Researcher: A phenylalanine on a target loop sits surrounded by side chains from both antibody chains. The target is the tryptophan synthase alpha subunit from Morganellaceae, possibly just one domain: MKIVYRSEGDLDVIELTYSIFELDKIKFAMQAVRRVADIKIETYGFIFKRMVITGTPEQIKIAGKALARRYTH

The starting antibody Fv is: VH: QVQLQQSGAELVKPGASVKLSCKASGYTFTKYVMNWVRQRPEQGLEWIGWIFLGDNATQYNEKFKGKATLTTDTSSSTAYMQLSRLTSEDSAVYFCARINRDGVFDYWGQGTLVTVSA VL: DIVMTQSPATLSVTPGDRVSLSCRASQSVDKKLHWYQQKSHESPRLLIKYATTLESGIPSRFSGSGSGSDFTLSINSVEPEDVGVYYCQNTLETPATFGAGTKLELK

Folding the sequences together gives this model.
Amino acid sequence: MKIVYRSEGDLDVIELTYSIFELDKIKFAMQAVRRVADIKIETYGFIFKRMVITGTPEQIKIAGKALARRYTH
Amino acid sequence: QVQLQQSGAELVKPGASVKLSCKASGYTFTKYVMNWVRQRPEQGLEWIGWIFLGDNATQYNEKFKGKATLTTDTSSSTAYMQLSRLTSEDSAVYFCARINRDGVFDYWGQGTLVTVSA
Amino acid sequence: DIVMTQSPATLSVTPGDRVSLSCRASQSVDKKLHWYQQKSHESPRLLIKYATTLESGIPSRFSGSGSGSDFTLSINSVEPEDVGVYYCQNTLETPATFGAGTKLELK
């Protein structure tokens, strides 16, 4: 699982890149992200997935901290 | 030896359902993704969907949602595809194919012919 | 859906010929493009993964090139056992689409 942060206009973005073989880790990490109100989540790809999480800078700061606590490198 | 052994040919009437099987051997079934592919005459290969056995996760080609249902029986290392509300357009050979950790279809079953005829 | 367009539809060759089969994607698939061979009455067989990487056990006369949206499968010197249909496949996005195939046949 790889995490990239970027800004796009007035919004910030977290992009998660992962394999479907890591799905248990992704589900665990995403539990905290689901608690952030009005955050947008889009998933792309086939077996190698890209999850694009979009929100305000404040929403993305909260989501990013939650993700960092839950994933191991 | 990795092997994917598919169930035998099916002759069915329009409106019926059929359940195809793909028995895996020679590898750890729950560590791989199983795919289903349709081959109709003159139309080549069409990806139907995959099922990941470690999490029961599925993904379908939108074209096959409501037509195909993917399931597994982990105790017998068998993947299943149910096809419902069959029409003559569903007459085809159906393959199962394993996806490895590189994300490619490395082993294929021998195919199951389904013939839908009045 | 990403459309994979293969050409020519049929290629008639003599053993020993050098041949190239084309596959074009309607949008970039990066290198997530794979080539399969299907002989008559058989299931498909993986030849080349990630556009250029030869699968283990595949003869070295096969090679792949390209990235993005334009890809080529080459056979340096065709042998009679190479008769069959060749498919390219995208695995960048769902659905994992296949091309319509190129039929390779002997004159």

Modeller: That residue is Phe46. Structures and binding effects here are all computed, not measured. Numbering runs sequentially along each chain, and residues mentioned without a chain belong to the target.

Researcher: The first round is heavy-chain p.Trp50Gln + light-chain p.Glu93Leu. The tryptophan, in CDR-H2, packs against Ile20, Phe46 and Ile47. The glutamate, in CDR-L3, hydrogen-bonds to Gly45's backbone and pairs with Arg50.

Modeller: Predicted affinity falls sharply, and no reliable pose emerges. Losing either the broad aromatic surface or the polar contacts could be responsible.

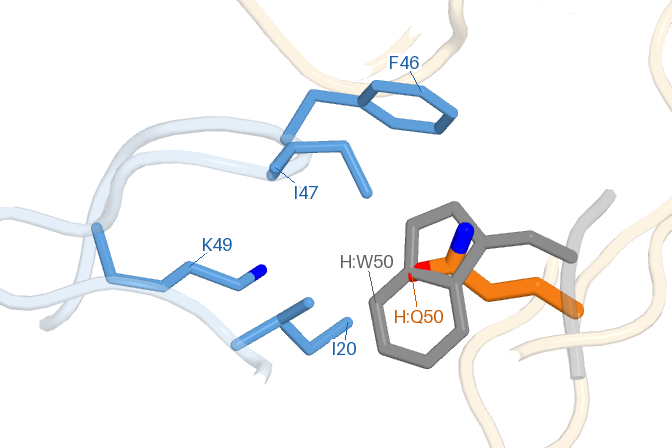
Heavy-chain p.Trp50Gln near Ile20, Phe46 and Ile47, with the old side chain gray, the new orange and the target blue. These views use one predicted model apiece and draw its polar contacts as dashes; the text goes by what most predictions agree on, which may be fewer bonds.

Researcher: What about heavy-chain p.Tyr32Phe + p.Gly103Ile? The tyrosine grazes Phe21; the glycine grazes Ile47 and Phe48.

Modeller: Computed binding goes down. The phenylalanine still grazes Phe21 and the isoleucine packs against Phe46, Ile47 and Phe48, but light-chain Thr94 loses its hydrogen bonds to Gly45. Added bulk may displace the target loop.

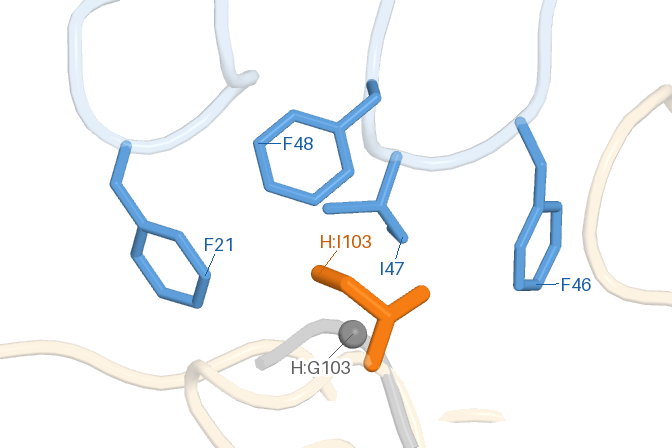
Heavy-chain p.Gly103Ile beside Phe46, Ile47 and Phe48.

Researcher: And light-chain p.Leu92Ser + p.Ala96Tyr? The leucine skims Gly45, Phe46 and Arg50; the alanine lies against Phe46.

Modeller: This is expected to be a far weaker binder, with no dependable pose. Tyrosine plausibly crowds Phe46, though the serine may contribute.

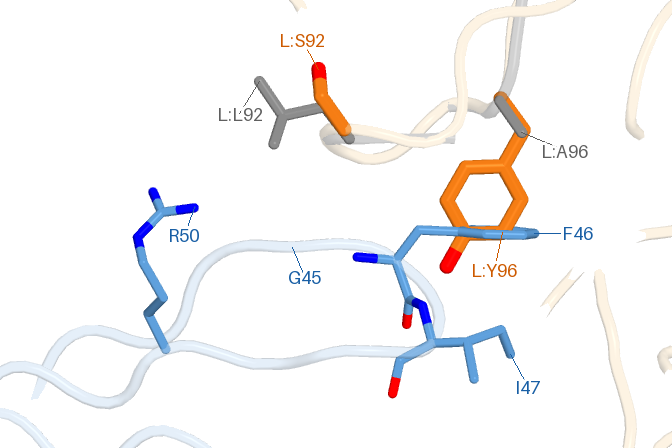
Light-chain p.Leu92Ser + p.Ala96Tyr near Gly45 and Phe46, overlaid on the baseline pose.

Researcher: Next is heavy-chain p.Ile99Tyr + light-chain p.Lys32Trp. The isoleucine contacts Phe46 and Ile47; the lysine brushes Phe48.

Modeller: The pair is expected to reduce affinity. Tyrosine keeps the same partners and tryptophan packs against Phe48, so the contacts don't explain the drop.

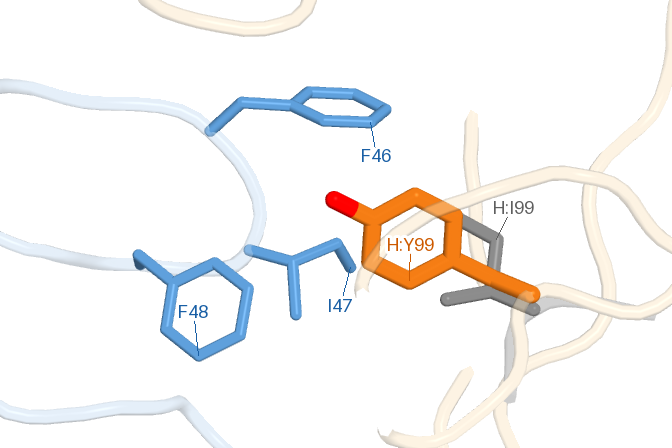
Heavy-chain p.Ile99Tyr beside Phe46 and Ile47.

Researcher: Consider heavy-chain p.Asp55Tyr + p.Asn100Asp + p.Asp102Ser + light-chain p.Glu93Asp. Respectively, the originals touch Leu23 and salt-bridge Lys27, graze Phe21, graze Phe48, and bond to Gly45 and Arg50.

Modeller: The set is predicted to be harmless. Both salt bridges go, as does light-chain Thr94's backbone-to-backbone bond, while tyrosine rests on Leu23 and Asp24 and light-chain Asp93 still holds Gly45. The bridges seem dispensable, or the new packing compensates.

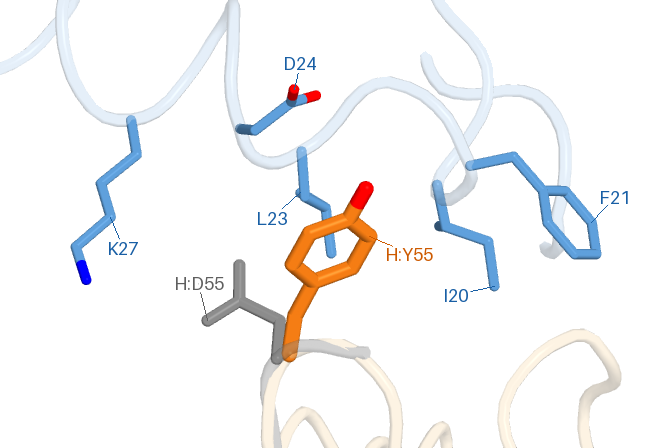
Heavy-chain p.Asp55Tyr near Leu23, Asp24 and Lys27.

Researcher: How about heavy-chain p.Trp50Asn + light-chain p.Ala96Val? Both originals contact Phe46, the tryptophan also Ile20 and Ile47.

Modeller: Computed binding goes down steeply. Asparagine hardly reaches Phe46 and Ile47, probably leaving them poorly covered. Valine still meets Phe46, and heavy-chain Gln59 and light-chain Thr94 gain contact with it, but the light chain loses hydrogen bonds to Gly45.

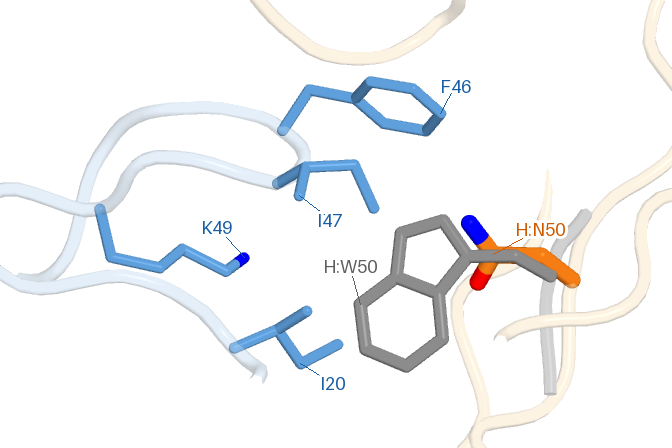
Heavy-chain p.Trp50Asn near Ile20, Phe46 and Ile47.

Researcher: Now heavy-chain p.Asp55Glu + light-chain p.Leu92Asn? The aspartate meets Leu23 and Lys27; the leucine skims the Phe46 loop.

Modeller: Predicted affinity holds steady, so the starting design remains the baseline. Glutamate packs against Leu23 and Asp24 and trades the Lys27 salt bridge for a backbone hydrogen bond. Repulsion from Asp24 may offset any gain. Asparagine stays peripheral.

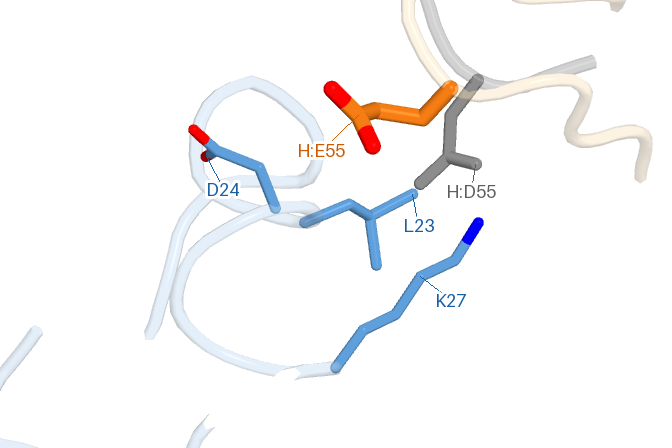
Heavy-chain p.Asp55Glu near Leu23, Asp24 and Lys27.

Researcher: Take heavy-chain p.Val33Leu + p.Asp55Glu. The valine, in CDR-H1, contacts Phe21 and Ile47; the aspartate again meets Leu23 and Lys27.

Modeller: This is expected to be a stronger binder, and both swaps enter the baseline. Leucine contacts Ile20 and Phe21, glutamate behaves as before, and light-chain Lys32 settles against Phe48. Since glutamate brought no gain with its previous partner, leucine's longer hydrophobic reach is the likelier cause.

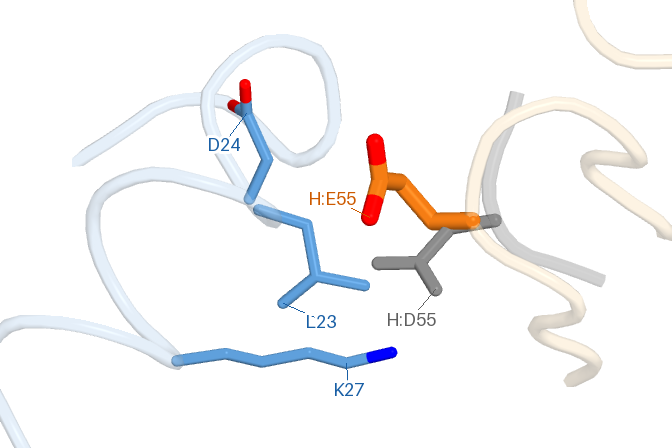
Heavy-chain p.Asp55Glu with Leu23, Asp24 and Lys27.

Researcher: From there, heavy-chain p.Phe52Ile + p.Glu55Arg? The phenylalanine rests on Phe21; the glutamate meets Leu23, Asp24 and Lys27.

Modeller: Computed binding is about the same. Isoleucine only brushes Ile20 and Leu23, while arginine salt-bridges Asp24. A better charge match may balance lost packing.

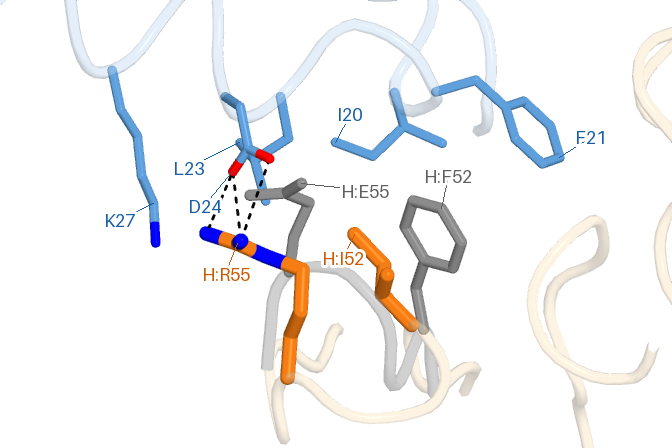
Heavy-chain p.Phe52Ile + p.Glu55Arg near Phe21, Leu23 and Asp24.

Researcher: What of heavy-chain p.Trp50Leu + p.Glu55Gln + p.Ala57Tyr + light-chain p.Ala96Trp? The tryptophan and light-chain alanine contact Phe46; the glutamate and heavy-chain alanine lie by Leu23 on the helix.

Modeller: They are predicted to be very harmful, leaving no credible pose. I suspect the reshaping around Phe46, where one neighbor shrinks and another grows.

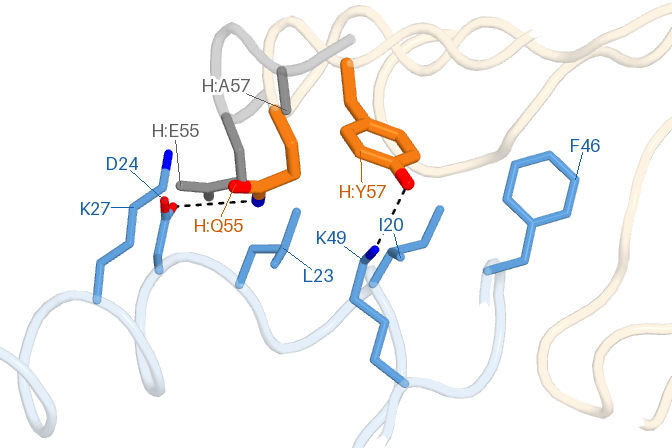
Heavy-chain p.Glu55Gln + p.Ala57Tyr near Leu23, Asp24 and Lys27.

Researcher: And heavy-chain p.Phe105Leu + light-chain p.Glu93Gly? The phenylalanine, in CDR-H3, contacts Phe46; the glutamate holds Gly45 and Arg50.

Modeller: Predicted affinity is essentially unchanged. Leucine loses steady contact, glycine just grazes Phe46, and light-chain Thr94 drops one bond to Gly45. Heavy-chain Gln59 gains a bond to that backbone, perhaps compensating.

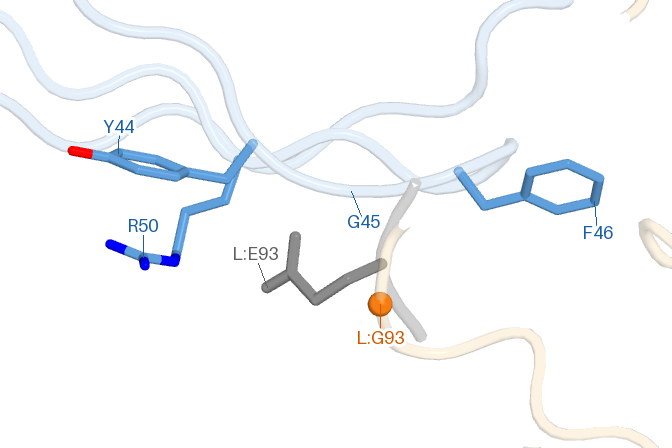
Light-chain p.Glu93Gly near Gly45, Phe46 and Arg50.

Researcher: Then heavy-chain p.Lys31Trp + p.Trp50Arg + p.Asp102Phe + light-chain p.Glu93Gly? The lysine grazes Phe21, the tryptophan covers Ile20, Phe46 and Ile47, the aspartate grazes Phe48, and the glutamate holds Gly45 and Arg50.

Modeller: Computed binding goes far down, with no settled pose. The glycine was just tolerated, so arginine's charge against a hydrophobic patch is my main suspect.

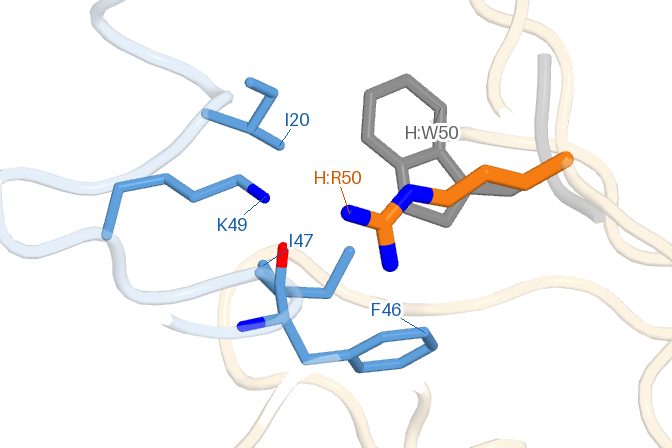
Heavy-chain p.Trp50Arg near Ile20, Phe46 and Ile47, overlaid on the baseline pose.

Researcher: Consider heavy-chain p.Ala57Gly + p.Ile99Leu + p.Asn100Phe + p.Phe105Tyr. The alanine brushes Leu23 and the asparagine Phe21; the isoleucine and phenylalanine contact Phe46.

Modeller: These are expected to reduce affinity greatly, and the pose is uncertain. Altering CDR-H3 may disturb the pocket around Phe46, but no swap can be singled out.

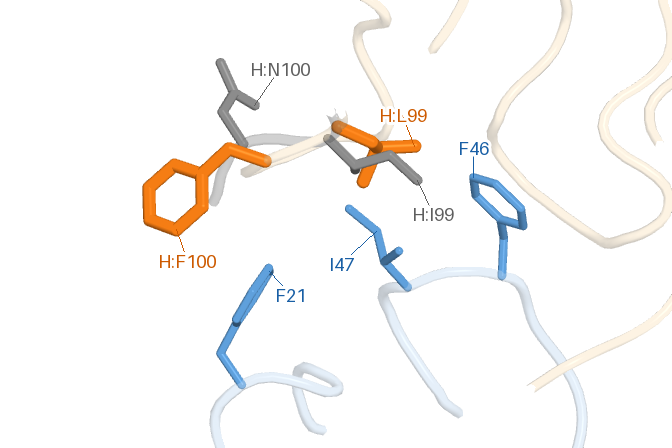
Heavy-chain p.Ile99Leu + p.Asn100Phe near Phe21, Phe46 and Ile47.

Researcher: What about heavy-chain p.Leu33Ile + p.Gly103Asp + light-chain p.Tyr50Ile + p.Leu92Ile? The heavy-chain leucine contacts Ile20 and Phe21; the others lightly touch the stretch from Gly45 to Phe48.

Modeller: Predicted affinity falls a long way, without a trustworthy pose. Aspartate may put charge where hydrophobic residues leave little room, though the isoleucines could matter too.

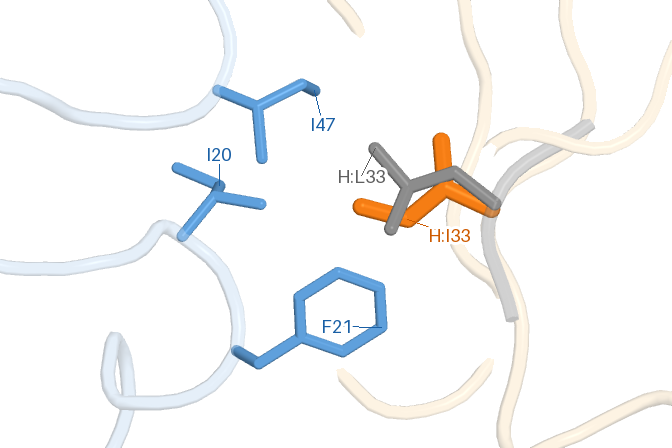
Heavy-chain p.Leu33Ile near Ile20 and Phe21, overlaid on the baseline pose.

Researcher: Next, heavy-chain p.Phe52Tyr + p.Phe105Ile + light-chain p.Thr91Lys + p.Thr94Ser. In order, the originals contact Phe21, Phe46, Phe46 again and Gly45's backbone.

Modeller: This is expected to be a much weaker binder, with no convincing pose. Burying lysine beside Phe46 is one plausible cause.

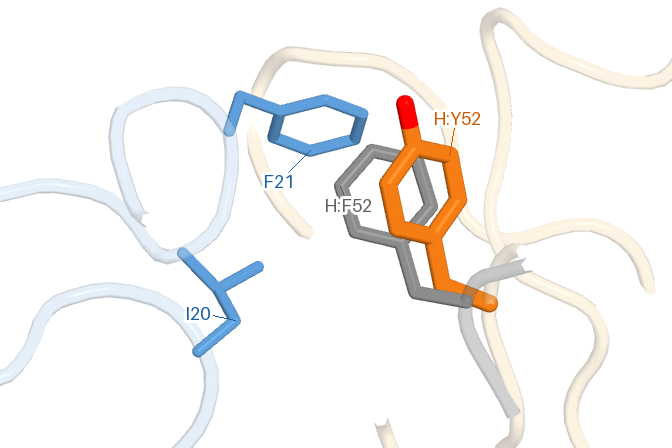
Heavy-chain p.Phe52Tyr near Ile20 and Phe21, overlaid on the baseline pose.

Researcher: And heavy-chain p.Phe52Ile + light-chain p.Ala96Gln? The originals rest on Phe21 and Phe46, respectively.

Modeller: The pair is predicted to be severely harmful, and no clear pose forms. That isoleucine was tolerated earlier, which points to glutamine being too large or polar beside Phe46.

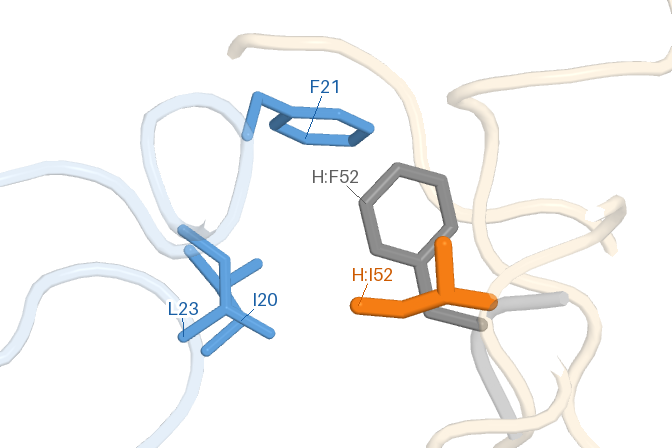
Heavy-chain p.Phe52Ile near Ile20, Phe21 and Leu23.

Researcher: How about heavy-chain p.Lys31Asp + p.Phe52Tyr + p.Gly54Lys + p.Ala57Glu? The lysine grazes Phe21, the phenylalanine rests on it, the glycine has no steady contact, and the alanine brushes Leu23.

Modeller: Predicted affinity rises, and all four join the baseline. Heavy-chain Glu57 packs against Leu23 and salt-bridges Lys27, which heavy-chain Glu55 now bridges too. The other swaps leave their contacts unchanged. Charge pairing with the helix probably helps, although it isn't isolated.

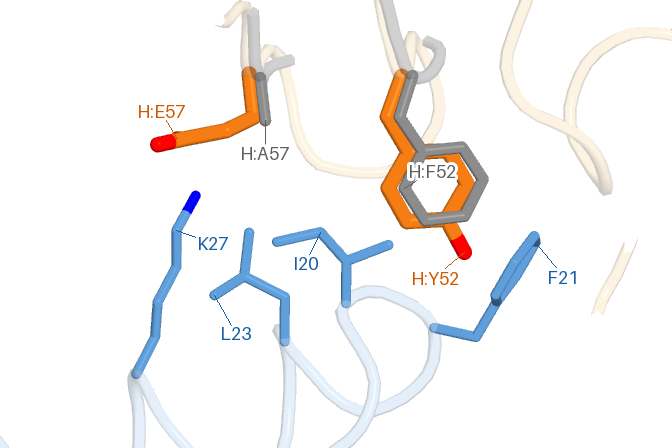
Heavy-chain p.Phe52Tyr + p.Ala57Glu near Phe21, Leu23 and Lys27.

Researcher: Which design comes out best?

Modeller: That one, carrying heavy-chain p.Lys31Asp + p.Val33Leu + p.Phe52Tyr + p.Gly54Lys + p.Asp55Glu + p.Ala57Glu. It is expected to bind more strongly than the start, with moderate confidence in its interface: VH: QVQLQQSGAELVKPGASVKLSCKASGYTFTDYLMNWVRQRPEQGLEWIGWIYLKENETQYNEKFKGKATLTTDTSSSTAYMQLSRLTSEDSAVYFCARINRDGVFDYWGQGTLVTVSA VL: DIVMTQSPATLSVTPGDRVSLSCRASQSVDKKLHWYQQKSHESPRLLIKYATTLESGIPSRFSGSGSGSDFTLSINSVEPEDVGVYYCQNTLETPATFGAGTKLELK

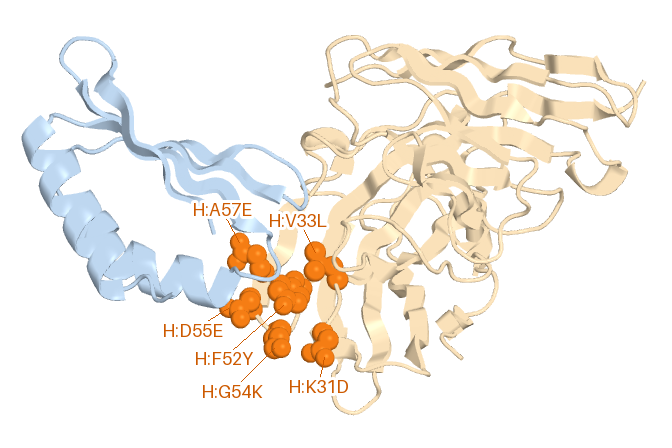
The final complex, with the target pale blue, the binder pale orange and changed side chains as orange spheres.

Researcher: So what does this target want?

Modeller: The predictions favor a snug, uncharged pocket for Phe46 and Ile47: a broad aromatic at heavy-chain Trp50, supported by heavy-chain Trp47 and Ile99 and light-chain Thr91, with a small residue at light-chain Ala96. Every variant replacing heavy-chain Trp50 or light-chain Ala96 fares far worse, though always alongside other swaps.

Around that core, they favor hydrophobic cover of Ile20 and Phe21 from heavy-chain Leu33 and Tyr52, hydrogen bonds to Gly45 from light-chain Thr94, and glutamates at heavy-chain 55 and 57 facing Lys27. Heavy-chain 55 and light-chain 93 tolerate varied side chains. The changes to avoid appear to be enlarging heavy-chain Gly103 and adding bulk or charge beside Phe46.